# Side-chain substitutions in a minibinder against a YdhG-like protein

The target is a YdhG-like domain-containing protein from Alkalibacterium.

Target sequence: MDTFDEYLKAIDDEEMRQKISDIYQHVEKEFPDLGKRIAWSQPMYTDHDTFIIAFSAARNHISVAPEKAALRKFKEEIEGAEYELLKETFKIKRKQPVNYDLLDEMIRYNIEDKKDCTTFWRK

Starting binder: MDIEDIDFDETIFSLMQDHKNAEDAIEYLKNDPEFKKLLEDEEGRKVFDEYIEKVRRAFAEEEAYEKRKKQ

The two are predicted to dock like this:
Amino acid sequence: MDTFDEYLKAIDDEEMRQKISDIYQHVEKEFPDLGKRIAWSQPMYTDHDTFIIAFSAARNHISVAPEKAALRKFKEEIEGAEYELLKETFKIKRKQPVNYDLLDEMIRYNIEDKKDCTTFWRK
Amino acid sequence: MDIEDIDFDETIFSLMQDHKNAEDAIEYLKNDPEFKKLLEDEEGRKVFDEYIEKVRRAFAEEEAYEKRKKQ
């Protein structure tokens, strides 16, 4: 698959497809200058060829991958939203509302913190 | 263990960030308690082997991507 639209079409569950589609629409509206990449079958947003954030749909949750530094920075906010925090990601369950303010803060943080980054991942 | 309890697509972000090549990532997975449980039966082992192939393709894709960036 080569585009976000192809990724979305491959999601059979209409509720999960709409939930992640709403996230993509929001991010692209608020951050229209982010690059878009499909890597390892995963949709992701970039800035000057560095990783910013990725969202993927599983059967019963959205996985959010904001890179480890952002997970540490926003740990209390993630847990306060009652999202399940993992080592590299956090999960927004099917029935949980998406905290768009939190996503925006993470994306802004990564854009600024990585503005001088020359590698895809933080070192 | 229920195979559906493992989010393989989510795990790829960890593997790509933490390992320099597919061999390192595969060795890590073989020693991970949850992934190691897949190897206890035939169905789980097949799922594990398929995931290993996805990991190899992901690292090959990144190598190709890095090459194109330098052109």

All structures and outcomes here are computed predictions, and no binding has been measured.

## 1. E10D/E66R

E10D/E66R is predicted to improve target engagement relative to the starting design. In binder helix 1, Glu10 hydrogen-bonds to target Ser63 and Thr89. The shorter Asp10 keeps Thr89 and settles against the Leu86–Thr89 loop, hydrogen-bonding to its backbone. Position 66, in helix 4, makes no steady contact either way, so Asp10 is the likelier cause. This variant becomes the parent.

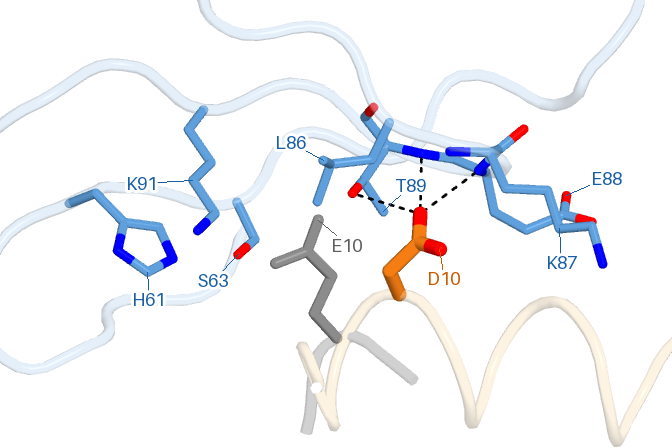
E10D beside target Ser63 and the Leu86–Thr89 loop, with the old side chain gray, the new one orange and target residues blue. Here and below, any dashes link polar atoms that lie close in one sampled model; the description keeps to bonds found in a majority of the models.

## 2. D10N/Y65R

As far as binding goes, D10N/Y65R is predicted to be detrimental. Asn10 removes the charge facing the target loop, and Arg65 puts a positive charge where tyrosine lay against target Arg37. Either could matter, but the variant cannot be placed reliably on the target.

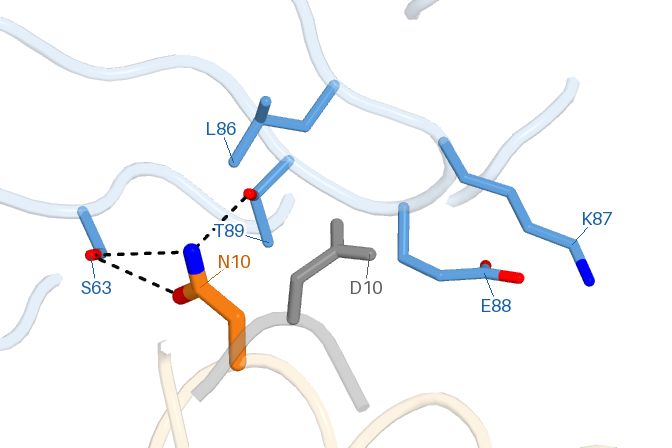
D10N with target Ser63 and Leu86–Thr89.

## 3. I12R/S14D/E62Q/K69L

The predicted effect of I12R/S14D/E62Q/K69L on binding is strongly negative. In the parent, Ile12 rests on target Trp40 and Ser14 on Glu88, while Glu62 and Lys69 form salt bridges with target Arg37 and Asp49. Removing both charge pairs and bringing an acid toward Glu88 could all hurt, though no trustworthy complex emerges to check this.

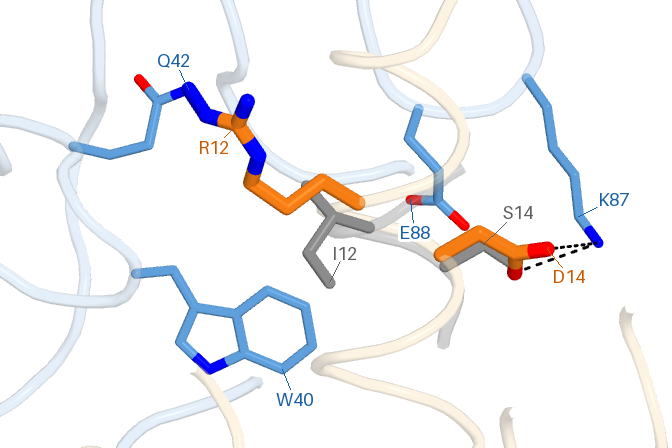
S14D and I12R with target Trp40, Gln42, Lys87 and Glu88.

## 4. D10F/R68K

Our model suggests that D10F/R68K leaves recognition of the target about the same, and the parent is kept. Phe10 gives up the loop contacts, and position 68 has no steady partner before or after. The binder shifts, bringing its Ile12 against target Gln42 and its Gln17 to target Glu67. Asp10 thus seems dispensable in a different pose.

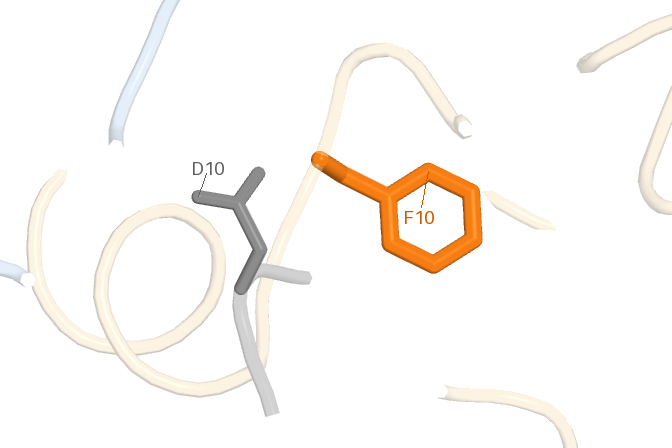
D10F, with the old binder laid onto the new pose.

## 5. D9M/M16R/Q17R/K69R

In our computational screen, D9M/M16R/Q17R/K69R is predicted to strengthen binding. Asp9 only grazed the target, whereas Met9 lies across its strands at Gln42, Ala54–Ser56 and Ser63–Ala65. A flexible, nonpolar chain plausibly suits this uncharged surface better than a carboxylate.

Arg16 keeps methionine's contact with target Trp40 and adds Trp121. Arg17 turns a hydrogen bond with target Glu88 into a salt bridge, despite the nearby positive Lys68, while Arg69 loses the bridge to Asp49. The credit is shared, and all four enter the parent.

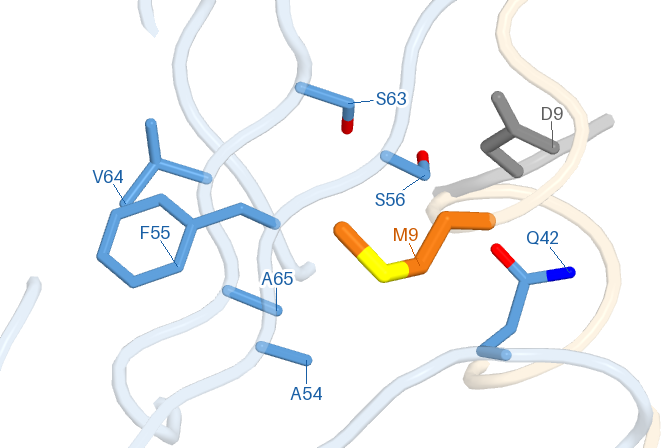
D9M with target Gln42, Ala54–Ser56 and Ser63–Ala65.

## 6. I3W

With I3W, predicted target engagement improves relative to the parent. Neither residue makes steady contact from the binder's N-terminal loop, and neighboring Glu4 loses its salt bridge with target Arg59. The contacts do not explain the gain, but Trp3 is carried forward.

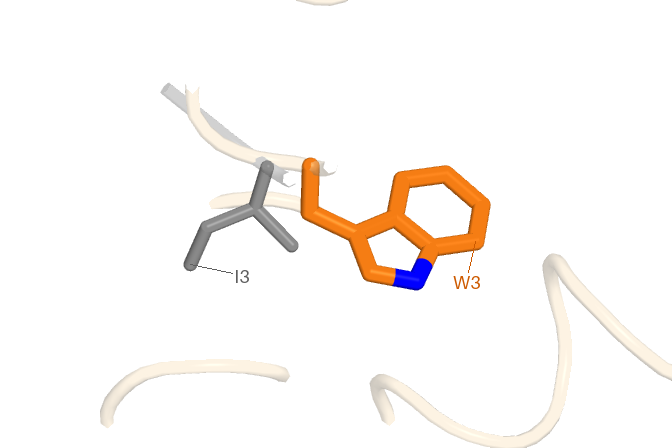
I3W, with no target residue close enough to draw.

## 7. I12L/F13M/F59M/R66E

For binding, I12L/F13M/F59M/R66E is expected to be highly detrimental. Leu12 still meets target Trp40, but Met59 loses the contact phenylalanine made there. Met13 trades target Gln42, Met44 and Phe51 for Trp40 and Glu67, and position 66 stays peripheral. Binder Asp5 also loses contacts with target Arg59 and Asn60. No single cause can be separated.

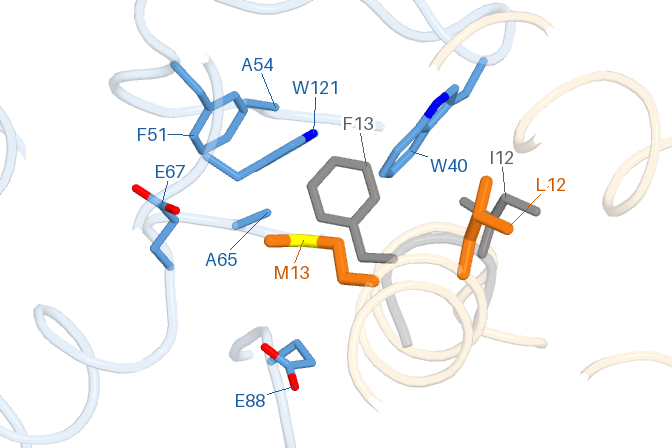
F13M and I12L with target residues including Trp40, Phe51, Glu88 and Trp121.

## 8. I6V/R17Q

I6V/R17Q has a large negative effect on predicted binding. Position 6 only brushes target Ala58 and His61 with either side chain. Neutral Gln17 loses the salt bridge to target Glu88, a plausible cost, and binder Asp5 loses its hydrogen bonds to the backbone of target Arg59 and Asn60.

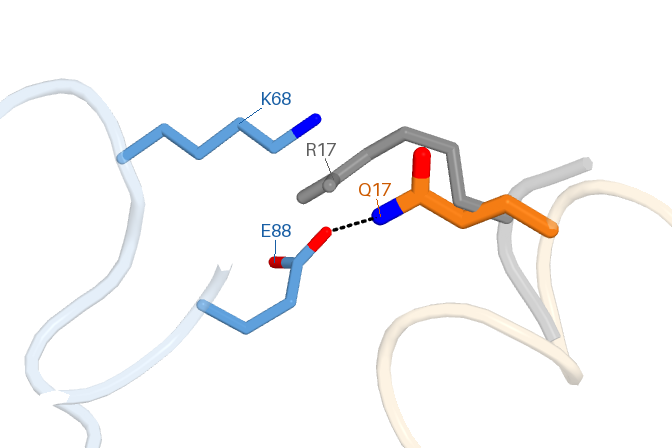
R17Q with target Lys68 and Glu88.

## 9. R16M

Our model suggests that R16M hinders recognition of the target. Arg16 spans target Trp40 and Trp121, while methionine touches only Trp40. Since this substitution stands alone, it suggests that reaching both rings matters more here than being hydrophobic.

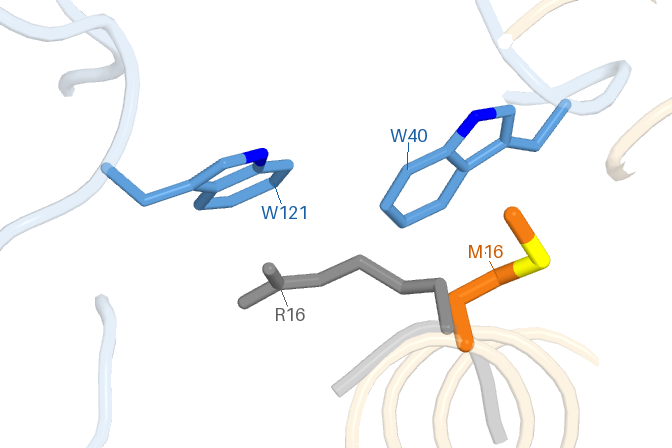
R16M with target Trp40 and Trp121.

## 10. F13L/R16Q

Our screen predicts that F13L/R16Q strengthens binding. Gln16 keeps both target tryptophans and adds a hydrogen bond to Trp121, so a positive charge seems unnecessary here. Leu13 retains target Glu88 and Trp121 but gives up Gln42, Met44, Phe51 and Ala65. The amide's new bond may outweigh that loss, although neither change is tested alone. Both join the parent.

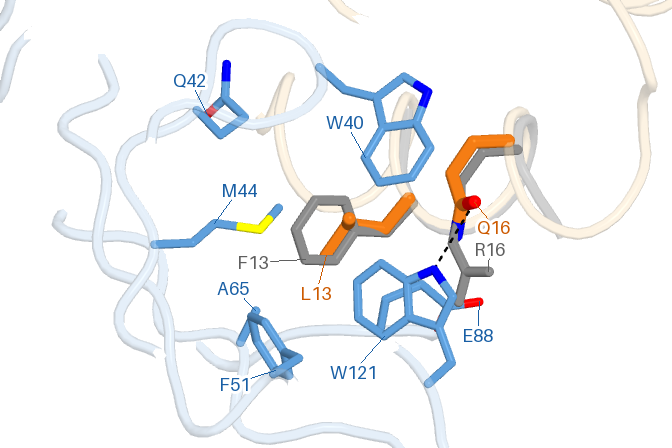
F13L and R16Q with target residues including Trp40, Met44, Phe51, Glu88 and Trp121.

## 11. I12L/Q16M

Modelled target engagement falls sharply with I12L/Q16M. Leu12 preserves the contact with target Trp40, but Met16 loses both the packing and the hydrogen bond to Trp121, echoing variant 9. Binder Asp5 also lets go of target Arg59–His61. Leu12 may contribute, since it appears in the much poorer variant 7 too.

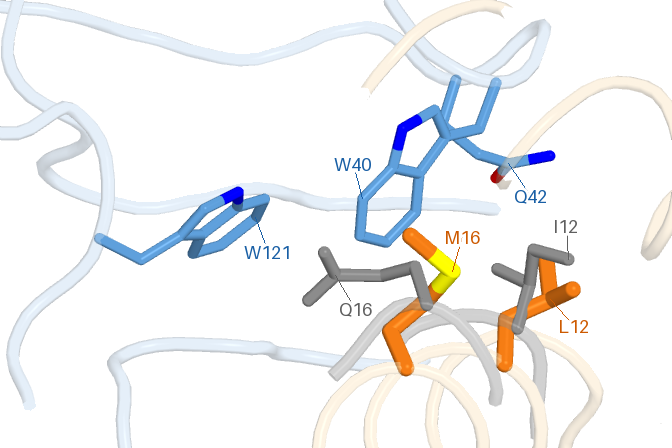
Q16M and I12L with target Trp40, Gln42 and Trp121.

## 12. E4V/R17E

Where binding is concerned, E4V/R17E is predicted to be detrimental. Val4 replaces a salt bridge to target Arg59 with simple packing. Glu17 reverses the earlier arrangement, pairing with target Lys68 while sitting near the like-charged Glu88. Glu88 may be the more valuable partner, though the change at position 4 clouds that inference.

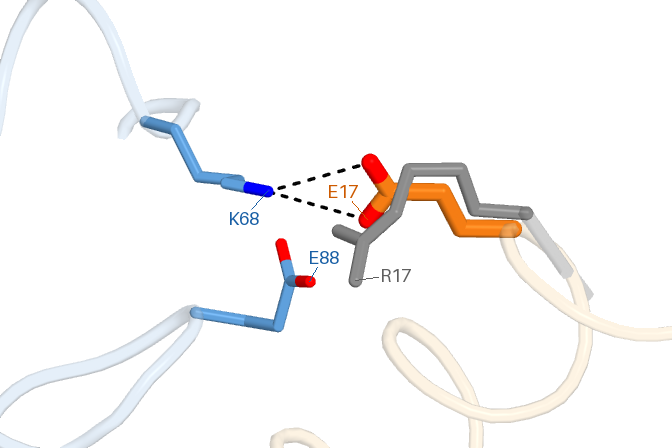
R17E with target Lys68 and Glu88.

## 13. D5H/A58N

The computed effect of D5H/A58N on binding is strongly negative. Asp5, in the binder's N-terminal loop, hydrogen-bonds to target His61 and the backbone of Arg59 and Asn60. His5 abandons these and merely skims Lys91. Asn58 stays on target Trp40 and adds a backbone hydrogen bond, making the lost Asp5 network the likelier cause.

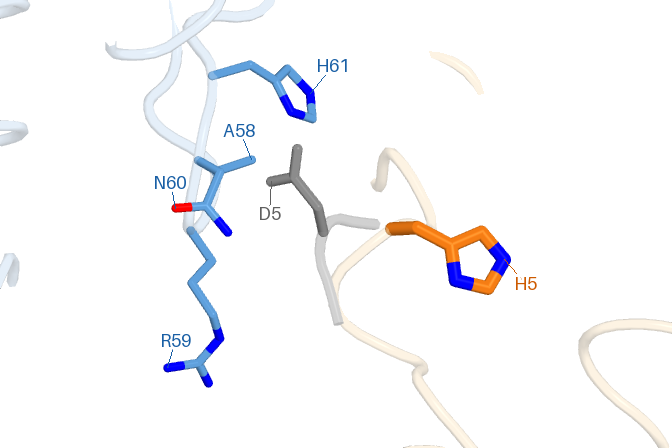
D5H with target Ala58–His61.

## 14. D7Y/D10S/R17A/Y65F

Our model suggests that D7Y/D10S/R17A/Y65F severely hinders recognition. It replaces Asp7, which hydrogen-bonds to target His61, Ser63 and Thr89, along with Asp10 on the target loop and Arg17 at Glu88. Tyr65, beside target Arg37, loses its hydroxyl. The combined loss of polar groups may be too much, but the binder's placement is too uncertain to tell.

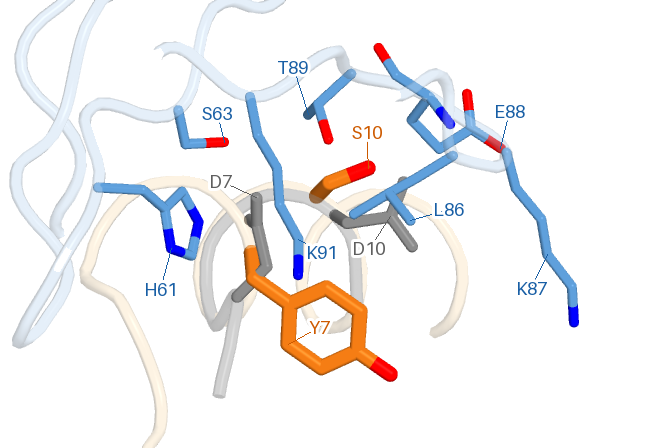
D10S and D7Y, laid onto the earlier design's pose, with target His61, Ser63, Leu86–Thr89 and Lys91.

## 15. D5R/L13I

In the screen, D5R/L13I is predicted to weaken binding. Ile13 touches target Glu88 and Trp121 just as leucine does. Arg5 leaves target Arg59–His61 for a salt bridge with Glu84. As in variant 13, binder Asp7 loses contacts with target His61 and Thr89, suggesting that Asp5 helps position its neighbors.

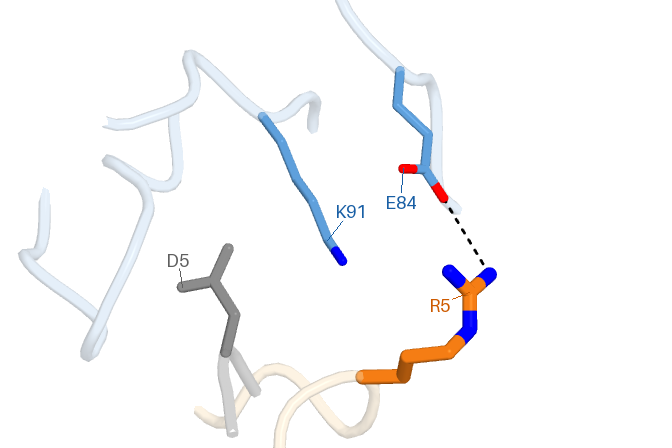
D5R with target Glu84 and Lys91, the old binder laid onto the new pose.

## 16. M9L

With M9L, predicted target engagement is comparable to the parent's. Leucine covers most of the same strand surface, missing only target Phe55 and Val64. The site appears to accept either nonpolar chain, and Met9 is kept.

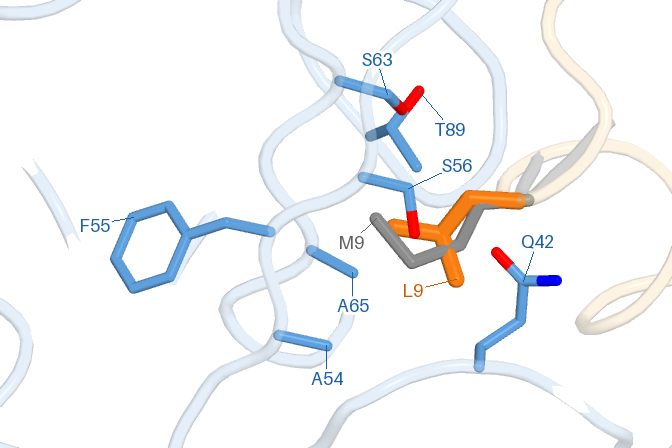
M9L with target Gln42, Ala54–Ser56, Ser63, Ala65 and Thr89.

## 17. R17N

As far as predicted binding goes, R17N is detrimental. The short, neutral asparagine hardly reaches target Glu88, and binder Asp10 and Ser14 also stop packing against that residue. This isolated substitution supports a role for arginine's length and charge, consistent with variants 8, 12 and 14.

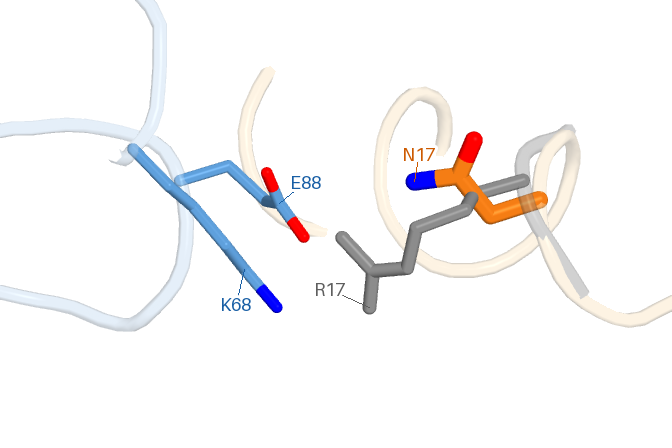
R17N with target Lys68 and Glu88.

## The resulting design

The best design is variant 10, which carries I3W/D9M/E10D/F13L/M16Q/Q17R/E66R/K69R. It is predicted to bind far better than the starting design, with a confidently modelled interface.

Final binder: MDWEDIDFMDTILSLQRDHKNAEDAIEYLKNDPEFKKLLEDEEGRKVFDEYIEKVRRAFAEEEAYRKRRKQ

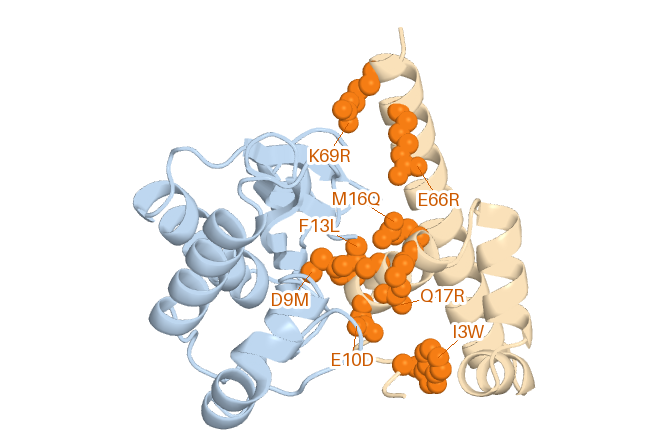
The final complex, with the target pale blue, the binder pale orange and side chains that differ from the start as orange spheres.

## What this target wants from a binder

The predictions favor an interface carried mainly by the binder's N-terminal loop and helix 1. Position 9 suits methionine or leucine against the target's strands. Position 16 favors a polar side chain, glutamine or arginine, that reaches both target Trp40 and Trp121, and position 17 favors arginine paired with target Glu88.

Short acidic residues supply the hydrogen bonds: Asp5 to target Arg59–His61, Asp7 to His61, Ser63 and Thr89, and Asp10 to the Leu86–Thr89 loop, although a shifted pose can do without Asp10. Ile12 and Leu13 add nonpolar packing. In helix 4, Ala58, Glu62, Tyr65 and Arg66 rest against target Trp40 or Arg37, but none is tested alone. Trp3 is favored for reasons the contacts do not reveal.

The predictions argue against methionine at position 16 and neutral or acidic residues at 17. With less certainty, because other substitutions accompany them, they also disfavor histidine or arginine at 5, leucine at 12, and removing several polar contacts at once.